The target is the DUF222 domain-containing protein from Actinomycetes; the binder is an antibody Fv, with residues numbered sequentially along each chain.

Target sequence: MSRSEGRPTLVRATDAAAGLKSGTWESVHALAVLAMVSRDSSVLERAHTTAAGLKPGTWESVVALARLAEAEQDLGSIA
Starting binder, heavy and light chains: VH: QVQLKQSGPGLVQPSQSLSITCTVSGFSLTDLGVHWVRQSPGKGLEWLGVIFENGNTTYNTPFTSRLSINKDNSKSQVFFKMNSLQSNDTAIYYCARPSRYFKGVMDYWGQGTLVTVSA VL: DILLTQSPVILSVSPGERVSFSCRASQSVDVHLHWYQQRTNGSPRLLIKYIKTLESGIPSRFSGSGSGTDFTLSINSVESEDIADYYCQQHKTAPLTFGAGTKLELK

Predicted starting complex, target first:
């Protein structure tokens, strides 16, 4: 049994996120979701940095940015 | 080089009003709001309120009747006014900038304005 | 209002020692717990946000941990420049509230 199979799923997701590329909608979407489930502000910061390179005007970028806005409201807003 | 610079009176008579101007640089008041916090020996650090980038304000409940926060985006200035000061309002008053994506966290602070209300 | 209780009131240590600061919330603040440093005659300085995330420019000897209601700030090897008051702050629920602080001093 590999060590990755015995670890909690959130830990595995966090480790896999290390390989995500900057500037892609897939990476922004993945990091936004990970920020919300991990409750980790550094992941949210990385999601924002990654989003700076997105091209506007694609449906994928809109969905990714909507997810990022959701994560920002979840972690970053004053309740 | 983010900065918040404060001006205002040092000595205030009882029942009078306090006015402090916070002048910001290195960021725009259309992008980020400004928090106000005071520090006194009796109550420590005490959050007073915030003006958001859109101009909306939220005040800590005990201060809602006497606190007013306004701004002029073009002058990069935030105006703090508190009426009816008493001796227990003696404190150092700070303006502070929220973190860009974490609005409840204050990453840059003004130098503070010591306000003494004479007994 | 959420009460944040910091202990001890004063920490006296020698340079190079490890030190820990405690902050306890009267109810869960989730992850919305932050730490500030204030040197004599200075303004508060953000050290750590969201329990464990170091602010840019903060030395790695600082770390944060905890969850829910119990939180810890640690310095793994105290330096003389670390002499200051340390405050926790929450923003889970308005109004934003601060602990009363812990003073770090040299023996």
């Amino acid at each position: 049994m590999s060590r990755s199979e015995g670890r909690p799923t959130l830990v595995r997701a966090t480790d896999a996120a290390a390989g995500l590329k900057s500037g892609t909608w897939e990476s922004v979407h993945a990091l936004a979701v990970l920020a919300m489930v991990s409750r980790d502000s550094s992941v949210l910061e990385r999601a924002h940095t990654t989003a700076a390179g997105l091209k506007p005007g694609t449906w994928e970028s809109v969905v990714a940015l909507a997810r990022l806005a959701e994560a920002e409201q979840d972690l970053g807003s004053i309740a | 080089q983010v900065q918040l610079k404060q001006s205002g009176p040092g000595l205030v008579q009882p029942s009078q009003s306090l006015s402090i101007t916070c002048t910001v640089s290195g960021f725009s008041l259309t992008d980020l709001g400004v928090h106000w916090v005071r520090q006194s020996p009796g109550k420590g650090l005490e959050w007073l309120g915030v003006i958001f980038e859109n101009g909306n304000t939220t005040y800590n409940t005990p201060f809602t009747s006497r606190l007013s926060i306004n701004k002029d985006n073009s002058k990069s200035q935030v105006f703090f006014k508190m009426n009816s000061l008493q001796s227990n309002d003696t404190a150092i008053y700070y303006c502070a900038r929220p973190s860009r994506y974490f609005k409840g966290v204050m990453d840059y602070w003004g130098q503070g304005t010591l306000v003494t209300v004479s007994a | 209002d959420i009460l944040l209780t910091q202990s001890p009131v004063i920490l006296s240590v020698s340079p190079g020692e490890r030190v820990s600061f405690s902050c306890r919330a009267s109810q869960s603040v989730d992850v919305h717990l932050h730490w500030y440093q204030q040197r004599t005659n200075g303004s508060p300085r953000l050290l750590i946000k969201y329990i464990k995330t170091l602010e840019s420019g903060i030395p790695s000897r600082f770390s944060g941990s905890g969850s829910g209601t119990d939180f810890t700030l640690s310095i793994n090897s105290v330096e003389s420049e670390d002499i200051a008051d340390y405050y926790c702050q929450q923003h889970k629920t308005a109004p934003l509230t601060f602990g009363a602080g812990t003073k770090l001093e040299l023996k």

Every structure and every verdict on binding below is computed; none of it has been measured in the laboratory.

## Candidate 1: heavy Phe102→Met, light His91→Phe

What happens when the starting design, our first reference, takes these two swaps? Heavy Phe102, in CDR-H3, packs against the target's Ser41, Leu44 and Glu45. Light His91, in CDR-L3, makes only slight contact with target Leu75, Ser77, Ile78 and Ala79.

Prediction: a large loss, so the reference stands. The model gives no reliable placement for either new side chain, so new contacts can't be read. Met102 is still hydrophobic but has no aromatic ring, which may be what this patch misses; the swap at 91 could share the blame.

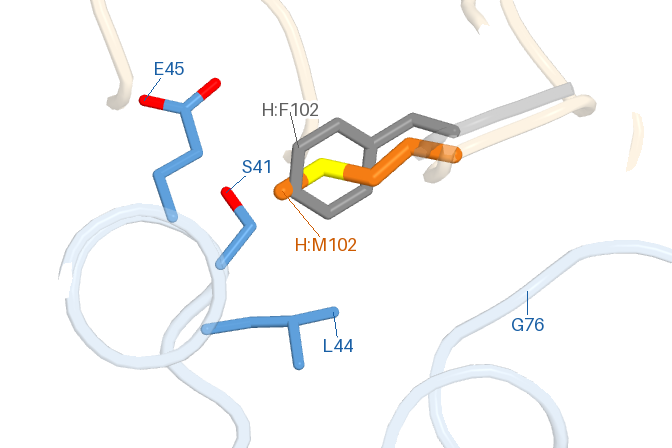
Heavy Phe102→Met beside target Ser41, Leu44, Glu45 and Gly76, with the old side chain gray, the new one orange and the target's residues blue. Here and below, any dashes link polar atoms that lie close in one sampled model; only those that persist from model to model count as bonds in the text.

## Candidate 2: heavy Lys103→Gln, light Asp30→Trp, light Lys52→His

Can the reference absorb three swaps at polar or charged positions? Heavy Lys103, in CDR-H3, hydrogen-bonds backbone to backbone with target Gly76. Light Asp30 (CDR-L1) forms a salt bridge with target Arg39, and light Lys52 (CDR-L2) forms one with target Asp40.

Prediction: binding is much weaker, and the reference is unchanged. The new interface is too uncertain to describe. A likely factor is charge: Trp30 has none to offer Arg39, and His52 is a weaker partner for Asp40 than lysine. The three effects can't be separated.

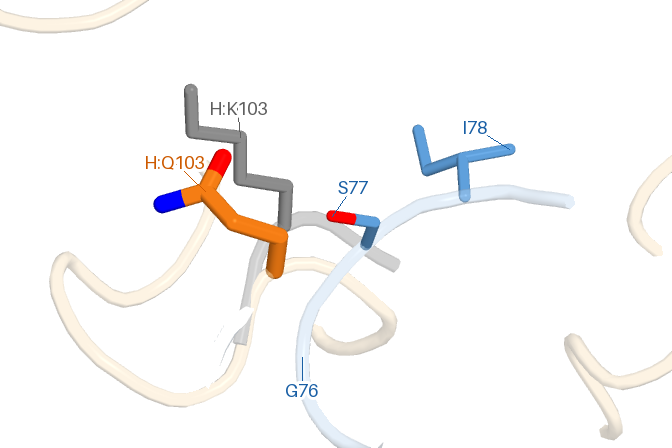
Heavy Lys103→Gln near target Gly76, Ser77 and Ile78, with the variant laid onto the earlier design's pose.

## Candidate 3: heavy Gly104→Arg, light Tyr50→Phe

How much do a bare glycine and a single hydroxyl group matter? Heavy Gly104, in CDR-H3, lightly touches target Gly76 and Ile78. Light Tyr50, in CDR-L2, packs on target Ser41 and Leu75, and its side chain hydrogen-bonds to the backbone of Leu75.

Prediction: a loss, plain but not among the largest. The reference stays, and the new contacts can't be trusted. Phe50 keeps the ring but lacks the hydroxyl, so the hydrogen bond to Leu75 can't form; that probably costs something, though the bulky, charged Arg104 may cost as much.

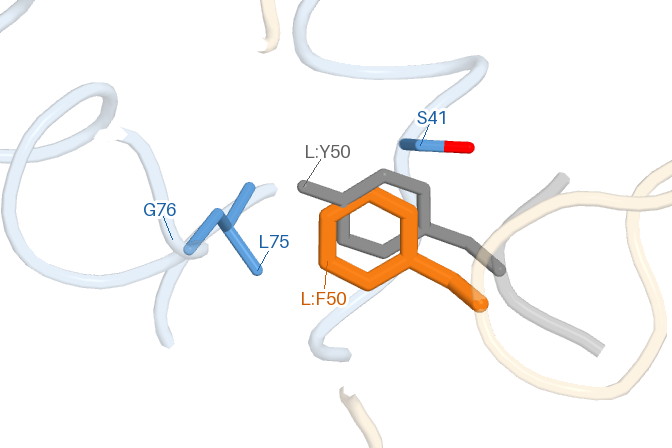
Light Tyr50→Phe beside target Ser41, Leu75 and Gly76.

## Candidate 4: heavy Phe102→Met, heavy Lys103→Phe, heavy Gly104→Asn

Can three neighbors in CDR-H3 change together? In the reference, Phe102 packs on target Ser41, Leu44 and Glu45, Lys103 holds Gly76 through its backbone, and Gly104 lightly touches Gly76 and Ile78.

Prediction: binding is much weaker, and the reference remains. No dependable pose emerges for the altered loop. Losing the ring at 102 is again a plausible contributor, but with three adjacent swaps none can be singled out.

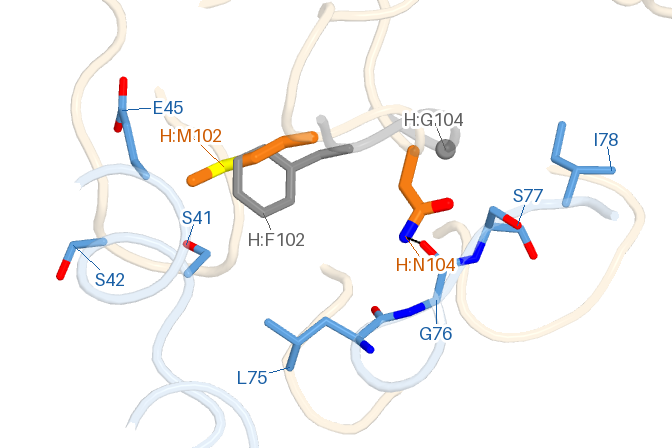
Heavy Phe102→Met and Gly104→Asn near target Ser41, Ser42, Glu45, Leu75, Gly76, Ser77 and Ile78.

## Candidate 5: heavy Tyr101→Gln, light His91→Leu

Does heavy position 101 need its aromatic ring? Tyr101, in CDR-H3, packs on target His48. Light His91 again offers only slight contact with Leu75, Ser77, Ile78 and Ala79.

Prediction: a large loss; the reference is kept. The modelled contacts are too unsure to compare. Glutamine is polar and has no ring, so it probably covers His48 less well than tyrosine, although the leucine at 91 changes at the same time.

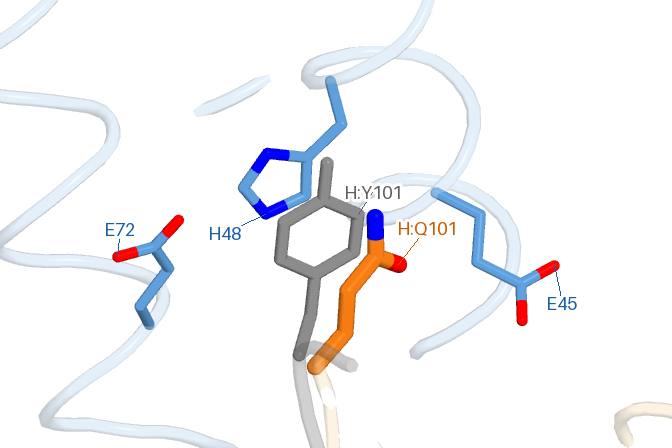
Heavy Tyr101→Gln near target Glu45, His48 and Glu72.

## Candidate 6: heavy Phe52→Asp, light Asp30→Tyr

What if a negative charge appears at one site and disappears from another? Heavy Phe52, in CDR-H2, packs on target Ile78. Light Asp30 pairs with target Arg39 in a salt bridge.

Prediction: much weaker binding, with the reference left in place. Neither new side chain is placed with confidence. A charged aspartate is a poor match for greasy Ile78, and uncharged Tyr30 can't restore the salt bridge; either or both may explain the drop.

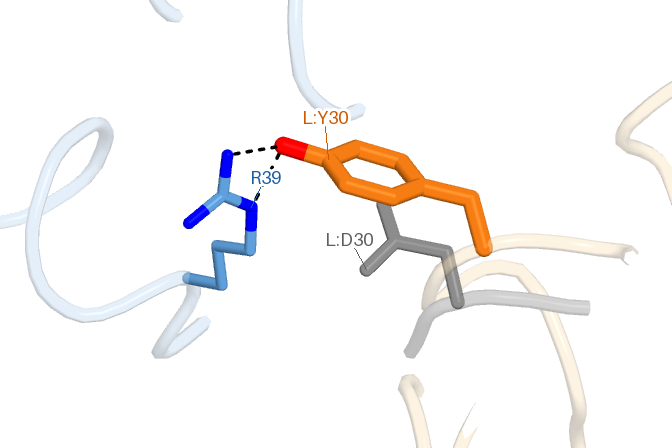
Light Asp30→Tyr beside target Arg39.

## Candidate 7: heavy Phe102→Ser, light Tyr50→Gln

Can two aromatic residues give way to polar ones? Heavy Phe102 packs on target Ser41, Leu44 and Glu45; light Tyr50 packs on Ser41 and Leu75 and hydrogen-bonds to the Leu75 backbone.

Prediction: another large loss, so the reference holds. The model doesn't commit to a new arrangement. The likely cause is lost aromatic surface, since neither serine nor glutamine has a ring to lay against Leu44 or Leu75.

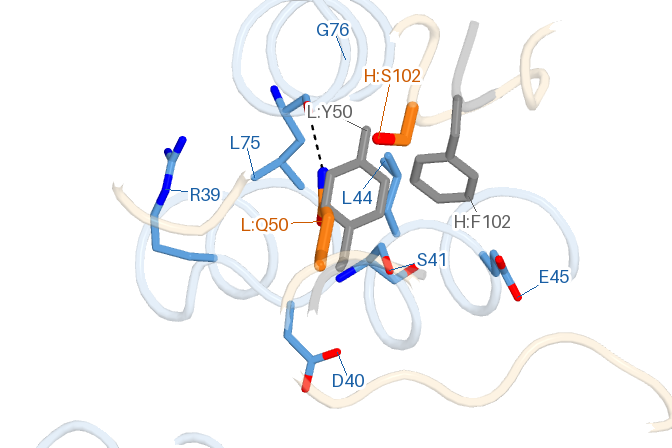
Heavy Phe102→Ser and light Tyr50→Gln around target Arg39, Asp40, Ser41, Leu44, Glu45, Leu75 and Gly76.

## Candidate 8: heavy Glu53→Asp, light His32→Phe, light Thr53→Asn

What do three milder swaps do? Heavy Glu53, in CDR-H2, has no steady contact with the target. Light His32, in CDR-L1, packs on target Leu75. Light Thr53, in CDR-L2, hydrogen-bonds to Ser41 and packs on Ser42.

Prediction: a gain, and this candidate becomes the reference. Phe32 still packs on Leu75, Asn53 keeps both serine contacts, and heavy Asp53 stays clear of the target. Phenylalanine is more hydrophobic than histidine, which may suit Leu75 better, but the gain belongs to the set.

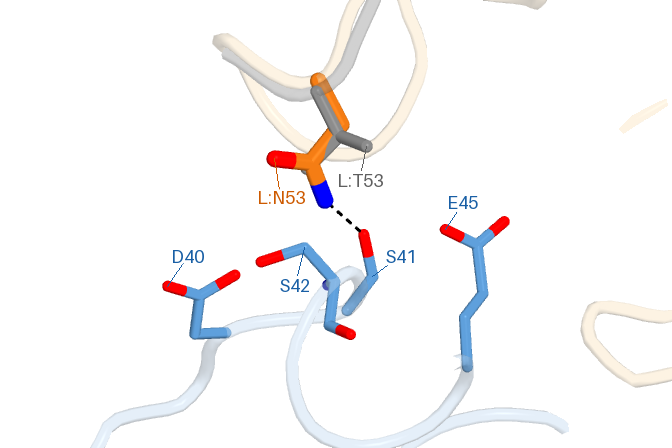
Light Thr53→Asn near target Asp40, Ser41, Ser42 and Glu45.

## Candidate 9: heavy Phe52→Leu, heavy Tyr101→Ser

Can smaller side chains serve at these two heavy positions? In the new reference, Phe52 only lightly touches target Ile78, while Tyr101 packs on His48.

Prediction: binding is much weaker, and the reference stays. Leu52 has no steady contact. Ser101 still packs on His48 and adds a hydrogen bond to it, but heavy Lys103 loses its packing on Ile78. Less hydrophobic cover over Ile78 is a reasonable suspect; the hydrogen bond evidently doesn't compensate.

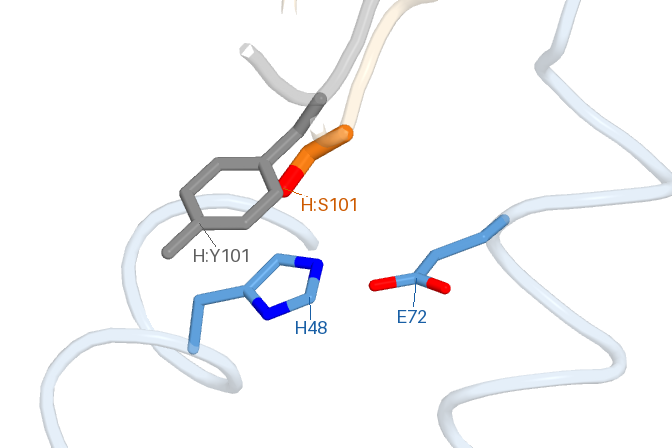
Heavy Tyr101→Ser beside target His48 and Glu72.

## Candidate 10: light Asp30→Glu, light Phe32→Tyr

What if the acid at 30 grows longer and the ring at 32 gains a hydroxyl? Light Asp30 has its salt bridge with target Arg39, and light Phe32 packs on Leu75.

Prediction: essentially no change, so the reference is retained. Glu30 makes no steady contact, while Tyr32 now hydrogen-bonds to Arg39 without the packing on Leu75. Heavy Phe52 regains packing on Ile78. Contacts lost and gained may roughly cancel.

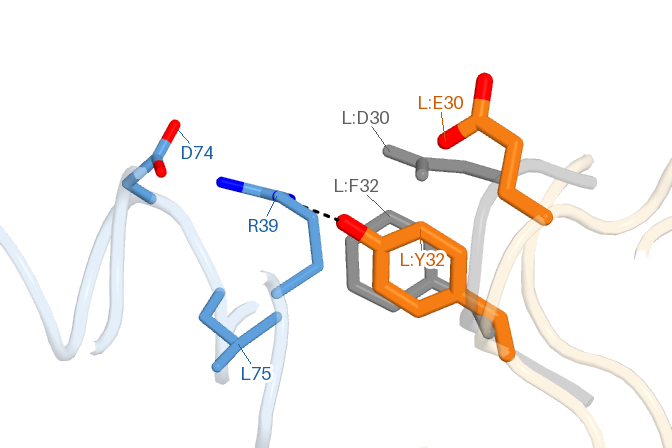
Light Phe32→Tyr and Asp30→Glu near target Arg39, Asp74 and Leu75.

## Candidate 11: heavy Pro98→Ile, light Phe32→Tyr

How does Tyr32 fare with Asp30 left alone and a different partner swap? Heavy Pro98, in CDR-H3, has no steady target contact; light Phe32 packs on target Leu75.

Prediction: binding is stronger, and this becomes the reference. Tyr32 keeps its packing on Leu75 and adds a hydrogen bond to Arg39. Heavy Phe52 packs on Ile78, and heavy Tyr101 now reaches Glu72 too. Tyrosine's mix of ring and hydroxyl plausibly suits this spot, though Ile98, itself without steady contact, may also contribute.

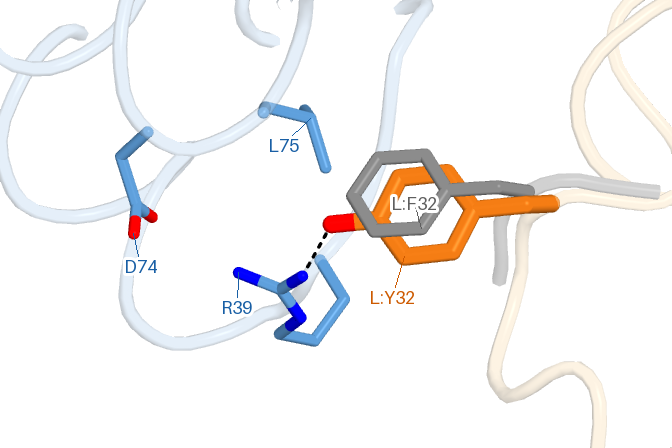
Light Phe32→Tyr beside target Arg39, Asp74 and Leu75.

## Candidate 12: light Val31→Pro, light Tyr50→Arg

Will the light chain tolerate a proline in CDR-L1 and a positive charge in CDR-L2? Val31 packs on target Arg39. Tyr50 packs on Ser41 and Leu75 and hydrogen-bonds to the Leu75 backbone.

Prediction: a large loss; the reference carries on. The resulting contacts can't be read reliably. Arginine brings charge and no aromatic ring to a site that touches Leu75, a probable handicap, but Pro31 may matter as well.

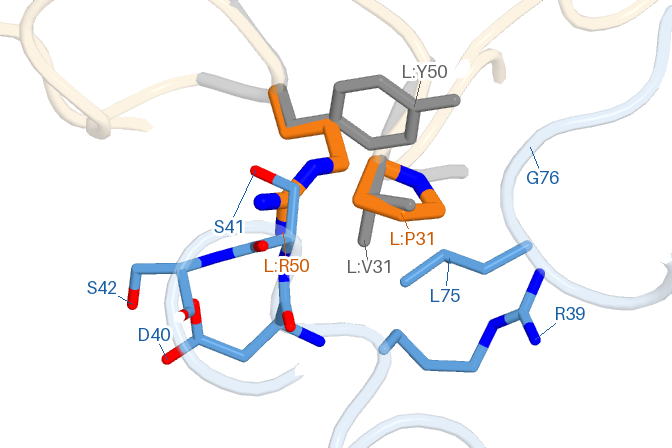
Light Tyr50→Arg and Val31→Pro near target Arg39, Asp40, Ser41, Ser42, Leu75 and Gly76, with the variant laid onto the earlier design's pose.

## Candidate 13: heavy Phe52→Leu, light Asn53→Thr

What if leucine returns to heavy 52 while light 53 goes back to its starting threonine? Phe52 packs on target Ile78. Asn53 hydrogen-bonds to Ser41 and Glu45 and packs on Ser42.

Prediction: binding is weaker, and the reference stands. Leu52 loses steady contact with Ile78. Thr53 keeps its serine contacts but not the hydrogen bond to Glu45. These losses together fit the result, without showing which weighs more.

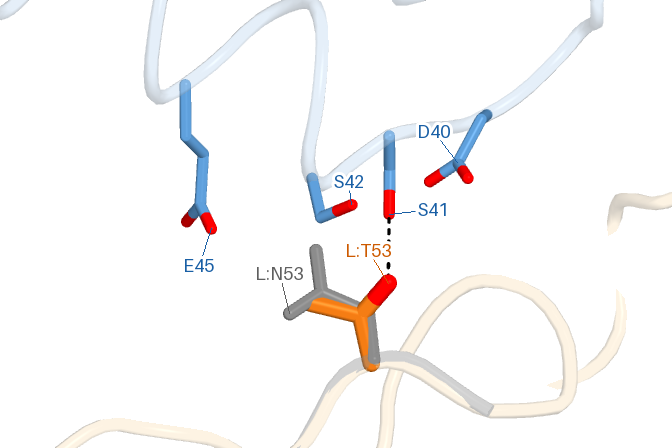
Light Asn53→Thr near target Asp40, Ser41, Ser42 and Glu45.

## Candidate 14: light Asp30→Glu, light Leu96→Met

Does the longer acid at 30 fare differently beside a new partner? Asp30 forms its salt bridge with target Arg39; light Leu96, in CDR-L3, has no steady target contact.

Prediction: a gain, and a new reference. Yet Glu30 again has no steady contact, and Met96 only brushes Ile78. These contacts don't explain the improvement, and neither swap can claim it.

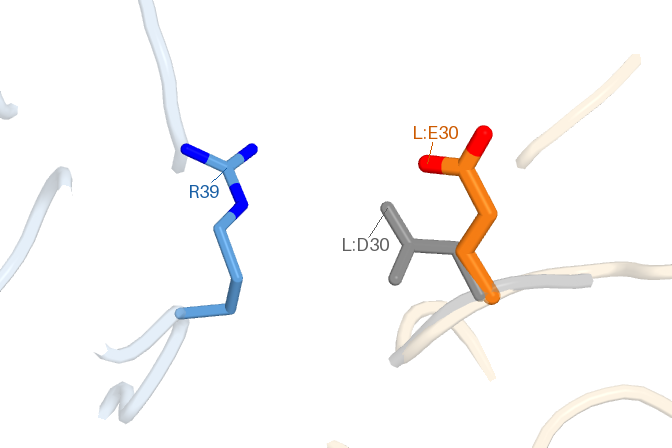
Light Asp30→Glu beside target Arg39.

## Candidate 15: heavy Tyr101→Trp, heavy Phe102→Tyr, heavy Lys103→Arg

Can CDR-H3 change while keeping its aromatic and charged character? Tyr101 packs on target His48 and Glu72, Phe102 on Ser41, Leu44 and Glu45, and Lys103 on Ile78, with its backbone bonded to Gly76.

Prediction: a large loss, so the reference remains. On paper the contacts look richer: Trp101 also packs on Glu45, Tyr102 adds hydrogen bonds to Glu45 and the Ser41 backbone, and Arg103 keeps both of lysine's contacts. Light Glu55 even moves out of its unfavorable closeness to Glu45. The contacts leave this result unexplained.

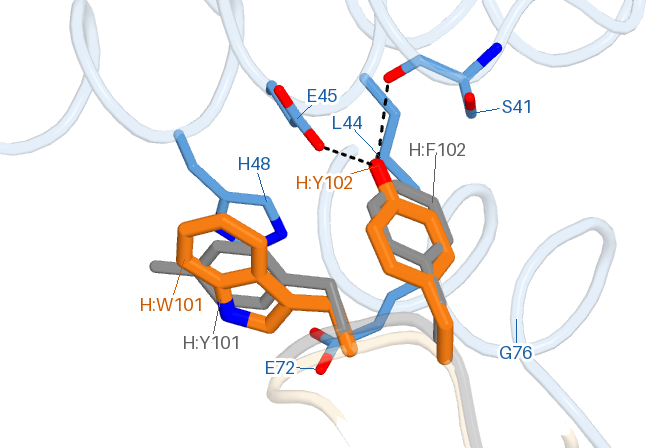
Heavy Phe102→Tyr and Tyr101→Trp around target Ser41, Leu44, Glu45, His48, Glu72 and Gly76.

## The best design and what this target wants

Candidate 14 is the overall best, with a large predicted gain over the start. It carries heavy Glu53→Asp and Pro98→Ile, and light Asp30→Glu, His32→Tyr, Thr53→Asn and Leu96→Met.

Final binder, heavy and light chains: VH: QVQLKQSGPGLVQPSQSLSITCTVSGFSLTDLGVHWVRQSPGKGLEWLGVIFDNGNTTYNTPFTSRLSINKDNSKSQVFFKMNSLQSNDTAIYYCARISRYFKGVMDYWGQGTLVTVSA VL: DILLTQSPVILSVSPGERVSFSCRASQSVEVYLHWYQQRTNGSPRLLIKYIKNLESGIPSRFSGSGSGTDFTLSINSVESEDIADYYCQQHKTAPMTFGAGTKLELK

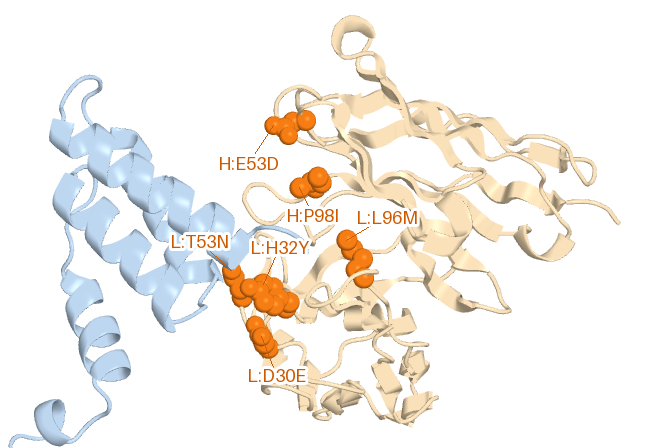
The whole final complex, with the target pale blue, the binder pale orange and the side chains that differ from the start shown as orange spheres.

The predictions favor an aromatic core. Heavy Phe102 covers Ser41, Leu44 and Glu45, Tyr101 covers His48 and Glu72, and Phe52 covers Ile78; every candidate altering any of them is predicted to lose, even with another aromatic at 101 or 102. Light Tyr50 is best left as it is, with ring and hydroxyl both in use at Leu75. All these swaps came in company, so the cost of each alone is uncertain.

Around that core, polar groups help. Light Tyr32 can reach Arg39, and Asn53 suits Ser41, Ser42 and Glu45. Light Lys49, never altered, pairs its positive charge with Glu45. An acid at light 30 looks safer than a large aromatic, although the salt bridge to Arg39 proves dispensable in the model.

The predictions advise against charge facing Ile78, side chains added at heavy Gly104, and changes at heavy Lys103, though none was tested alone. Light Glu55 sits close to Glu45 with the same charge, a possible weak point that no candidate addresses directly.